The target is a MerR-family transcriptional regulator from Micrococcales, possibly a single domain of it: MYAISVAAELVGTGQQNLRLYERKGLLEPGCTEGGTRRYSEEDLVTLRRIAELLAQGLNLSGISLVLSLETENTALKNELTHHRARTSTQRRPRADTNADTRGPPQT

The starting binder is a 115-residue nanobody: QLQLVESGGGLVQAGGSMRLSCAASRNVDFRAMGWHRQAPGKQRELVAKIQLDHTYYADSVKGRFTISRDNTKNTVYLQMNSLKVEDTAVYYCAAYNVNRLEYHWGQGTQVTVSS

Predicted structure:
Amino acid sequence: MYAISVAAELVGTGQQNLRLYERKGLLEPGCTEGGTRRYSEEDLVTLRRIAELLAQGLNLSGISLVLSLETENTALKNELTHHRARTSTQRRPRADTNADTRGPPQT
Amino acid sequence: QLQLVESGGGLVQAGGSMRLSCAASRNVDFRAMGWHRQAPGKQRELVAKIQLDHTYYADSVKGRFTISRDNTKNTVYLQMNSLKVEDTAVYYCAAYNVNRLEYHWGQGTQVTVSS
Repeated sequence: MYAISVAAELVGTGQQNLRLYERKGLLEPGCTEGGTRRYSEEDLVTLRRIAELLAQGLNLSGISLVLSLETENTALKNELTHHRARTSTQRRPRADTNADTRGPPQT
Repeated sequence: QLQLVESGGGLVQAGGSMRLSCAASRNVDFRAMGWHRQAPGKQRELVAKIQLDHTYYADSVKGRFTISRDNTKNTVYLQMNSLKVEDTAVYYCAAYNVNRLEYHWGQGTQVTVSS
């Protein structure tokens, strides 16, 4: 966990930008009961992603959509993997019987 | 910390209308906000979601429910029209984190649709 001054230094931006991003809902750092902000490693990843998207010409509202879509895409990919694993685990061939060999009845 | 308080639930007859409100304790301008519901014996399901001007609705409520927001009040609304008995559930407001799968939930409000 990092203080705001350290987080700002590590990502190469001003503290005022970190406060702006939190105010706009792009970032939700941890905080103490007294309101002291603490930034995680994942918060730093988010901050660097915001800087990349700003450099590509997006505004903050567009960045919020991109971040949300990327998060949802990751969640859907994970859910799909989990679903396939669960379906594969739960689906076993019927039995050991060969019920599908419906040969014609014998005389 | 972000807190969400739902209001507006209650008893309504089938075919009726009801509006739910969700007040957020902080600015949520860029957050995705949503309504989920949980009927007895069922899993919680997404009903509607809004981020900026973009909305999503579950197929079961399209055309009957409208999600909206008033950012000056940090409030999200769910207008529910043409209510059906199967809409009976506890409705939960959710605020989504933009950078991780982390949800803030309200306490929920009961909606009961009687025939």

The site is mostly helical. Target L26, L60, L65 and L67 provide hydrophobic surface, S61, S64, S68 and T71 offer hydroxyl groups, and R23, K24, E28, E42 and D43 add charge. The nanobody meets it with all three binding loops, CDR1, CDR2 and CDR3.

Every structure and binding effect here is computed rather than measured. Residues are numbered sequentially along each chain, without an antibody numbering scheme. Each design makes one or more replacements in the incumbent, the best binder so far, and is compared with it.

## Design 1: F30Q

F30Q, in CDR1, is predicted to diminish binding. The phenylalanine lies against target K24, L26, L60, S61 and S64, and its backbone hydrogen-bonds to that of K24. With glutamine, the model cannot place the binder reliably. A polar amide is probably a poor substitute for a ring on this partly hydrophobic patch, and F30 stays.

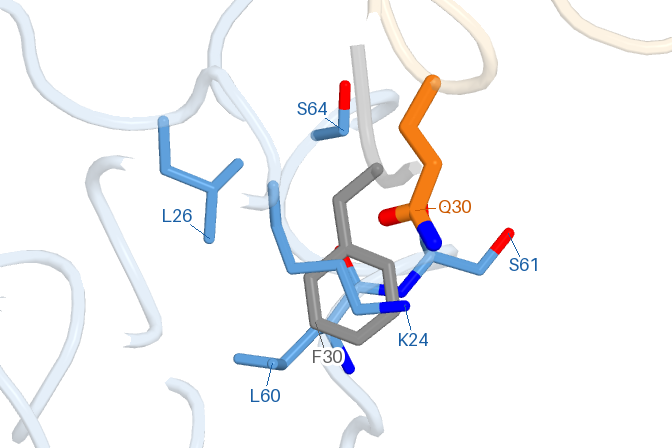
Binder replacement F30Q, with the old side chain gray, the new one orange, and target K24, L26, L60, S61 and S64 blue. In every panel, a dashed line is a polar contact in that particular model; a bond that most other predictions lack is treated as absent in the text.

## Design 2: N99S

N99S, in CDR3, comes out ahead in the prediction and becomes the incumbent. Both asparagine and serine touch target T46 and hydrogen-bond to it, but the binder's position shifts. The shorter side chain may let the loop make the same bond from a more comfortable position.

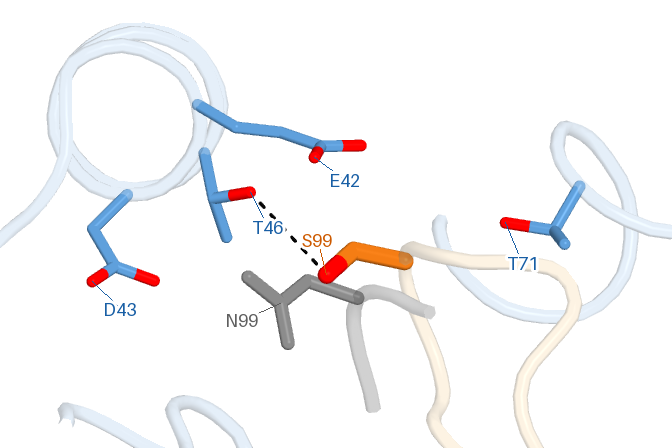
N99S beside target E42, D43, T46 and T71.

## Design 3: D29Y

With D29Y in CDR1, predicted affinity is higher, and the replacement is kept. Either residue only grazes target K24, so direct contact explains little. As the binder moves, its L2 backbone gains a hydrogen bond to target E28, its R31 meets target G25, and its S99 meets target E42. Binder V98 gives up packing with target L26 and backbone hydrogen bonds to S68 and T71. The benefit may lie in this rearrangement.

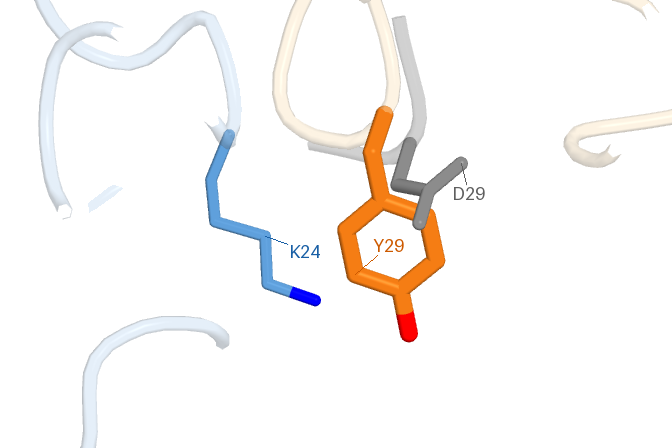
D29Y next to target K24.

## Design 4: N97K

The CDR3 replacement N97K is far less likely to bind, by the model, and is dropped. Lysine, like asparagine, hardly reaches target E28, so the opposite charges form no salt bridge. The binder shifts, gaining backbone hydrogen bonds to target T71 and a contact with P104, while its S99 leaves target E42. These changes do not account for so large a penalty.

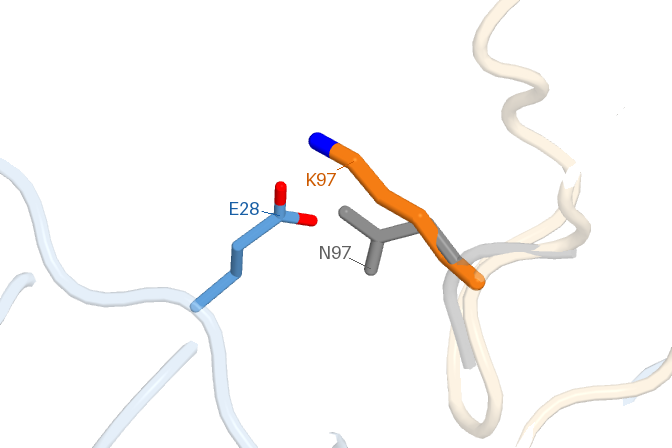
N97K alongside target E28.

## Design 5: L101T

L101T, also in CDR3, is predicted to boost binding and joins N99S and D29Y in the incumbent. Both side chains rest against target T71, so the contacts offer no clear cause. A smaller, more polar residue may simply suit a position beside the target's threonine.

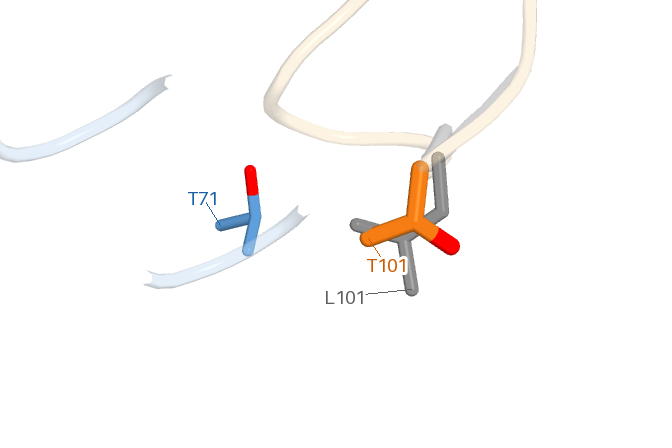
L101T with target T71.

## Design 6: R100N

R100N falls far behind in the prediction, so this CDR3 arginine stays. It forms a salt bridge with target D43 in the starting design but has no stable partner in the incumbent. Asparagine merely brushes target E42 and T71. The binder moves, gaining contacts through its V98 but losing others with target K24, E28 and S68. Arginine may matter indirectly, through loop shape or attraction to the acidic surface nearby.

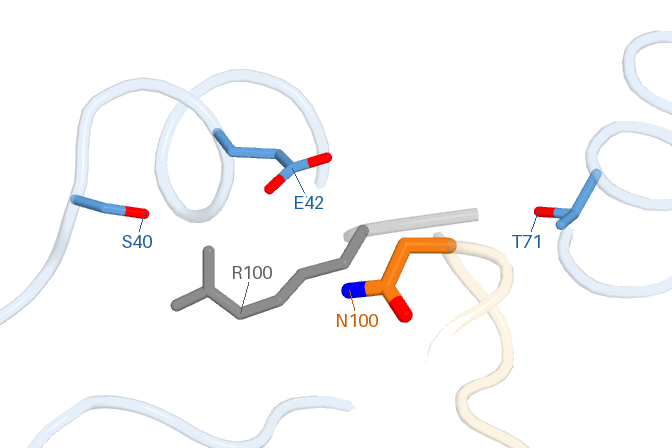
R100N near target S40, E42 and T71.

## Design 7: F30W/K49S/T101I

F30W/K49S/T101I alters all three loops, and predicted affinity is much lower. In the incumbent, binder F30 covers the patch around target L26 and L60, binder K49 forms a salt bridge with target E72, and binder T101 touches target T71. The variant has no dependable modelled position and is discarded. An oversized ring or the missing charge could be responsible, but the effects cannot be separated.

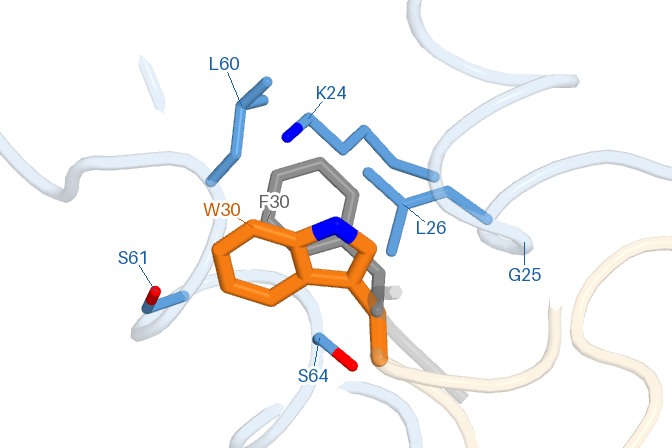
F30W among target K24, G25, L26, L60, S61 and S64.

## Design 8: R26K

R26K, in CDR1, leaves predicted affinity about level, and the incumbent stands. The arginine's initial salt bridge with target E22 is already gone, and it sits near the similarly charged target R37. Lysine makes no lasting contact. With neither residue holding the target, the tie is unsurprising.

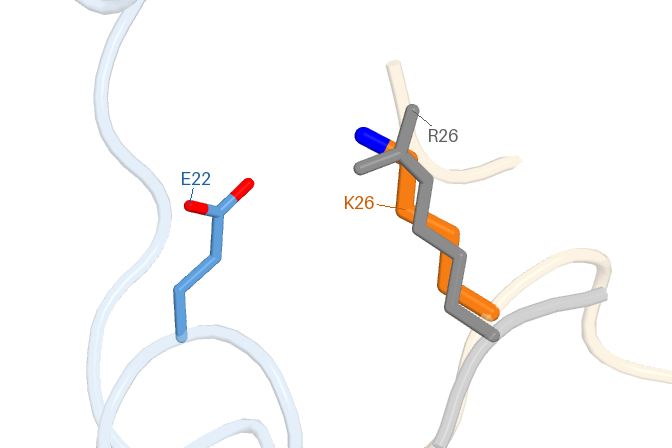
R26K shown with target E22.

## Design 9: N27D

N27D is predicted to diminish binding sharply and is not kept. This CDR1 asparagine lies against target R23 and K24 and hydrogen-bonds to the R23 backbone. Aspartate only skims target R23 and G25, and binder Y29 loses its contact with target K24. An acid might look attractive beside two basic residues, but no salt bridge forms, so its charge may bring a cost with nothing to repay it.

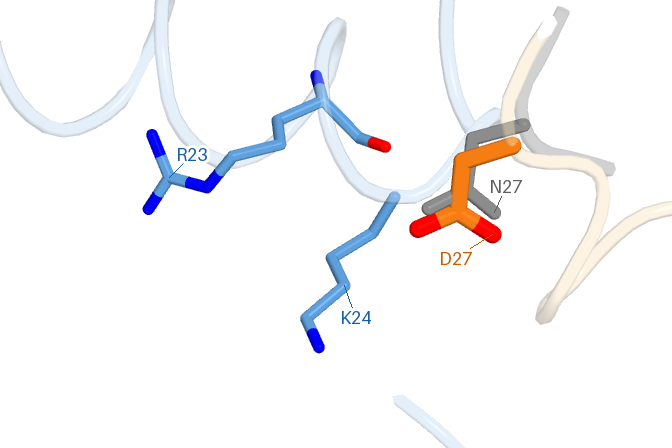
N27D beside target R23 and K24.

## Design 10: K49Y

By the model, K49Y in CDR2 makes the nanobody much less likely to bind. Tyrosine cannot reproduce lysine's salt bridge with target E72, and no convincing complex emerges. Lost charge is a plausible cause, though the ring's bulk could contribute. The lysine is retained.

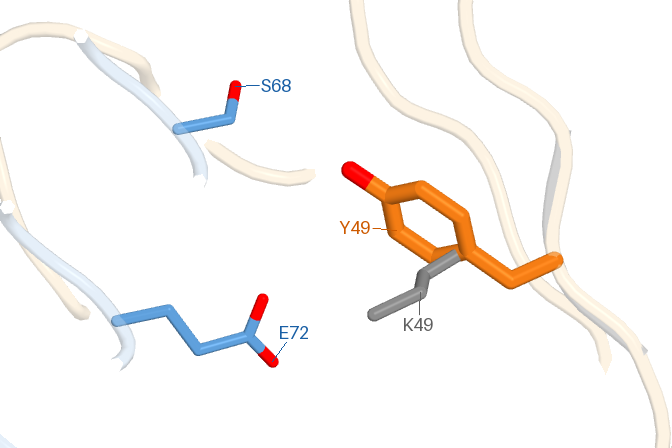
K49Y superimposed on the incumbent's pose, with target S68 and E72.

## Design 11: F30L

F30L comes out behind in the prediction and is set aside. Leucine still reaches target K24, L26, L60 and S64, but loses S61 and the backbone hydrogen bond to K24. The binder shifts, pulling its N27 and Y29 off target K24 and its Y96 off target S68. Together with F30Q, this suggests that the patch needs the ring's shape as well as its hydrophobicity.

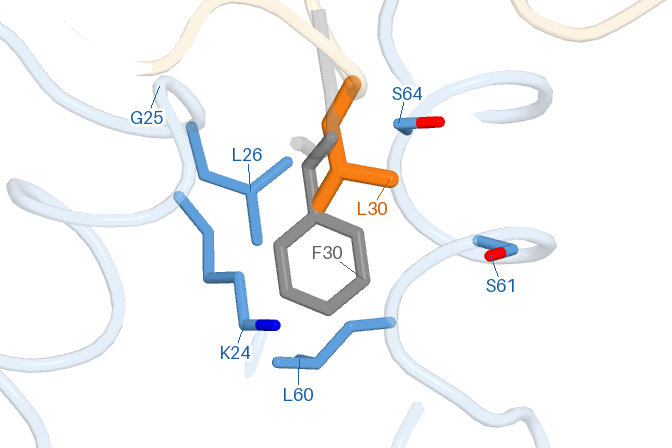
F30L amid target K24, G25, L26, L60, S61 and S64.

## Design 12: N27F/Y29F/Y96D

Predicted affinity is far lower for N27F/Y29F/Y96D, and none of the three is kept. In the incumbent, binder N27 and Y29 engage target R23 and K24, while Y96 in CDR3 touches target S68 and E72 and hydrogen-bonds to T71. The variant cannot be placed with confidence. Crowding at binder position 27 and an acid facing target E72 are both possible causes.

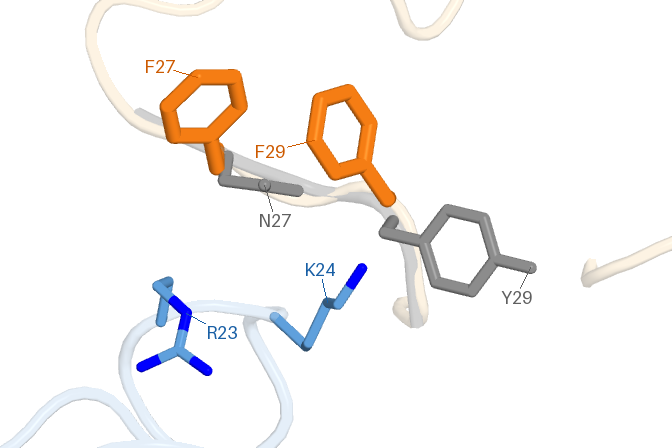
N27F/Y29F overlaid on the incumbent's pose, with target R23 and K24.

## Design 13: Q51I

Q51I, in CDR2, is predicted to diminish binding greatly. Glutamine hydrogen-bonds to target S68 and the backbone of S64 while leaning on L65. Isoleucine's side chain can make neither bond, and the model settles on no reliable arrangement. Hydrophobic contact alone appears insufficient here, and Q51 remains.

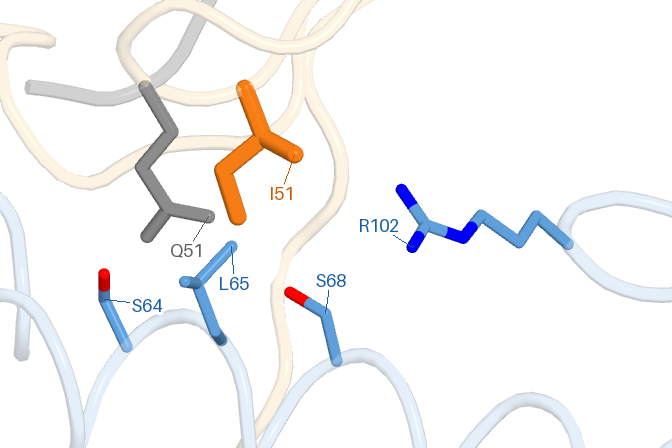
Q51I laid onto the incumbent's pose, with target S64, L65, S68 and R102.

## Design 14: N27Y

N27Y ends up far behind the incumbent in the prediction and is rejected. Tyrosine keeps contact with target K24 but loses asparagine's hold on R23. The binder moves: its N97 and V98 gain interactions, while its L2, Y29 and Y96 lose links to target E28, K24 and S68, respectively. The large ring may be pushing CDR1 out of place.

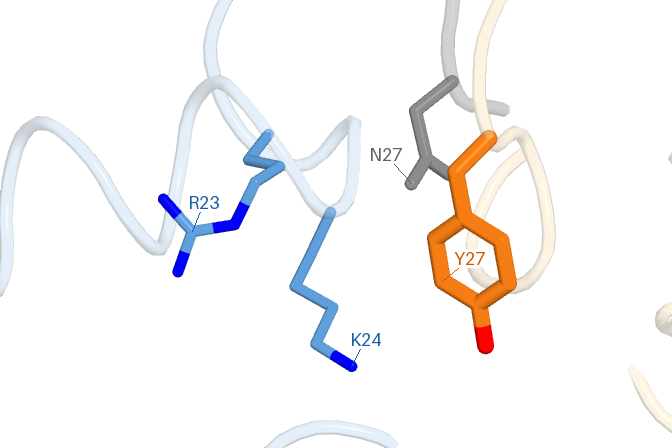
N27Y next to target R23 and K24.

## Design 15: V98T

With V98T in CDR3, predicted affinity is much lower, so valine stays. It sits against target L67 and S68. Threonine, similar in shape but with a hydroxyl in place of a methyl, instead hydrogen-bonds to the target L26 backbone, while its own backbone bonds to target T71. In the shifted complex, binder R100 regains its salt bridge with target D43, but binder Y96 loses target S68 and T71. The new polar bonds apparently cannot make up for the lost packing.

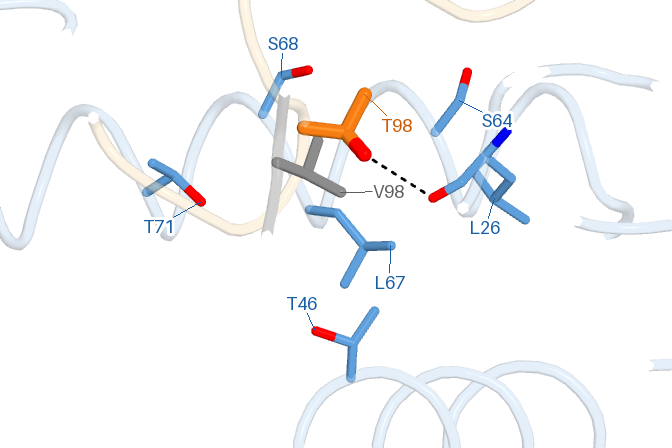
V98T among target L26, T46, S64, L67, S68 and T71.

## Design 16: F30P/A32V/N97H

F30P/A32V/N97H is far less likely to bind, by the model, and the incumbent is unchanged. No trustworthy complex is predicted. Proline removes the ring from the patch around target L26 and L60 and constrains the backbone. Binder A32 and N97 only graze target S68 and E28, respectively, but may lack room for larger residues. No single replacement can be blamed.

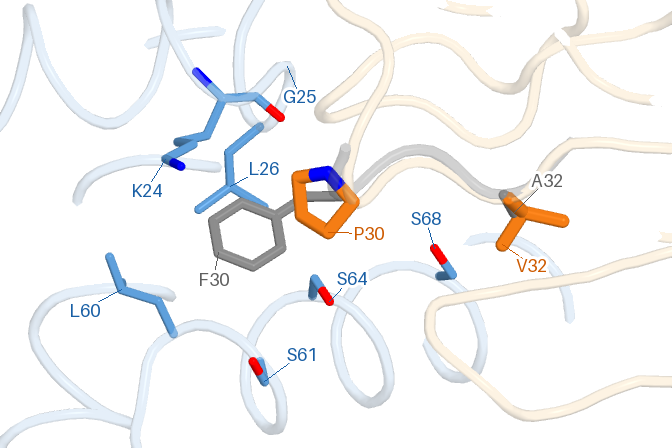
F30P/A32V overlaid on the incumbent's pose, with target K24, G25, L26, L60, S61, S64 and S68.

## Design 17: Y96L/T101A/Y103N

Y96L/T101A/Y103N, all in CDR3, is predicted to boost binding and becomes the incumbent. Leucine rests on target S68 and T71, giving up tyrosine's contact with E72 and hydrogen bond to T71. Alanine scarcely reaches target T71, and asparagine loses binder Y103's hydrogen bond to target E72.

Elsewhere, binder R31 trades packing on target G25 for a hydrogen bond to its backbone, and binder W105 meets target T107. Smaller side chains may let the rest of the nanobody settle better, but the credit belongs to the set.

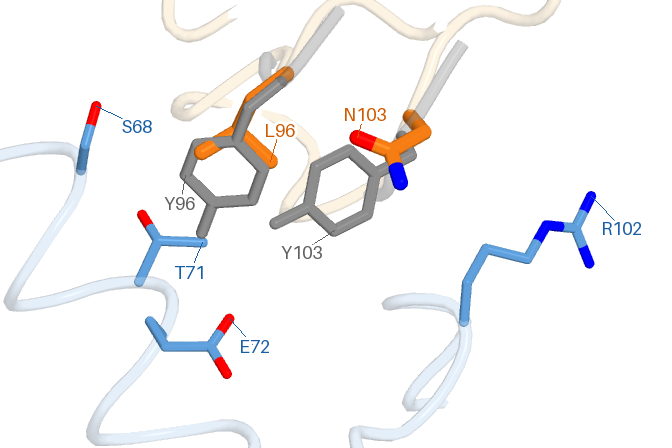
Y96L/Y103N with target S68, T71, E72 and R102.

## Design 18: N27H

N27H roughly ties in the prediction, so the incumbent keeps asparagine. Histidine only brushes target R23, without the hydrogen bond to its backbone. The binder shifts, its R31 gaining packing against target E28 while its L2, Y29 and F30 each lose an interaction. That these losses are tolerated suggests N27D and N27Y suffer from charge and bulk more than from the missing bond.

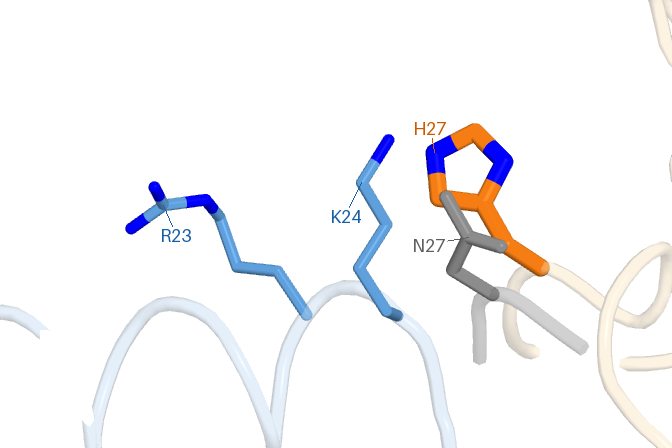
N27H alongside target R23 and K24.

## What the target wants

The best binder overall is design 17: QLQLVESGGGLVQAGGSMRLSCAASRNVYFRAMGWHRQAPGKQRELVAKIQLDHTYYADSVKGRFTISRDNTKNTVYLQMNSLKVEDTAVYYCAALNVSRAENHWGQGTQVTVSS

Relative to the start, it carries D29Y/Y96L/N99S/L101A/Y103N and comes out far ahead in the prediction, with a confidently modelled interface. Beyond the loops, its framework residues H36, Q43, R44 and W105 contact the target's tail at Q106 and T107, though no replacement tests them.

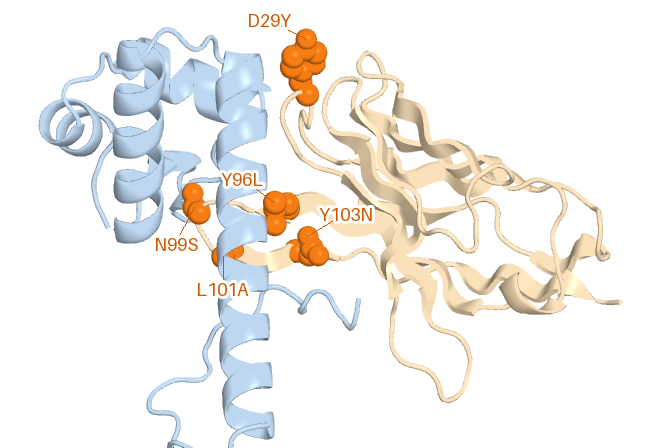
The final complex, with the target pale blue, the binder pale orange, and side chains that differ from the start as orange spheres.

The predictions favor an interface carried by binder positions 30, 51 and 98: phenylalanine on the patch around target L26 and L60, glutamine hydrogen-bonding to target S64 and S68, and nonpolar valine against target L67. They also favor keeping binder K49 and R100, although neither has a steady contact in the final complex.

Around that core, the model prefers a binder with tyrosine at 29, serine at 99 facing target T46, a neutral, moderately sized polar residue at 27, and smaller side chains at 96, 101 and 103 taken together. It disfavors glutamine or leucine at 30, aspartate or tyrosine at 27, and lysine at 97. It also argues against swapping polarity in the core in either direction, whether by putting isoleucine at 51 or threonine at 98.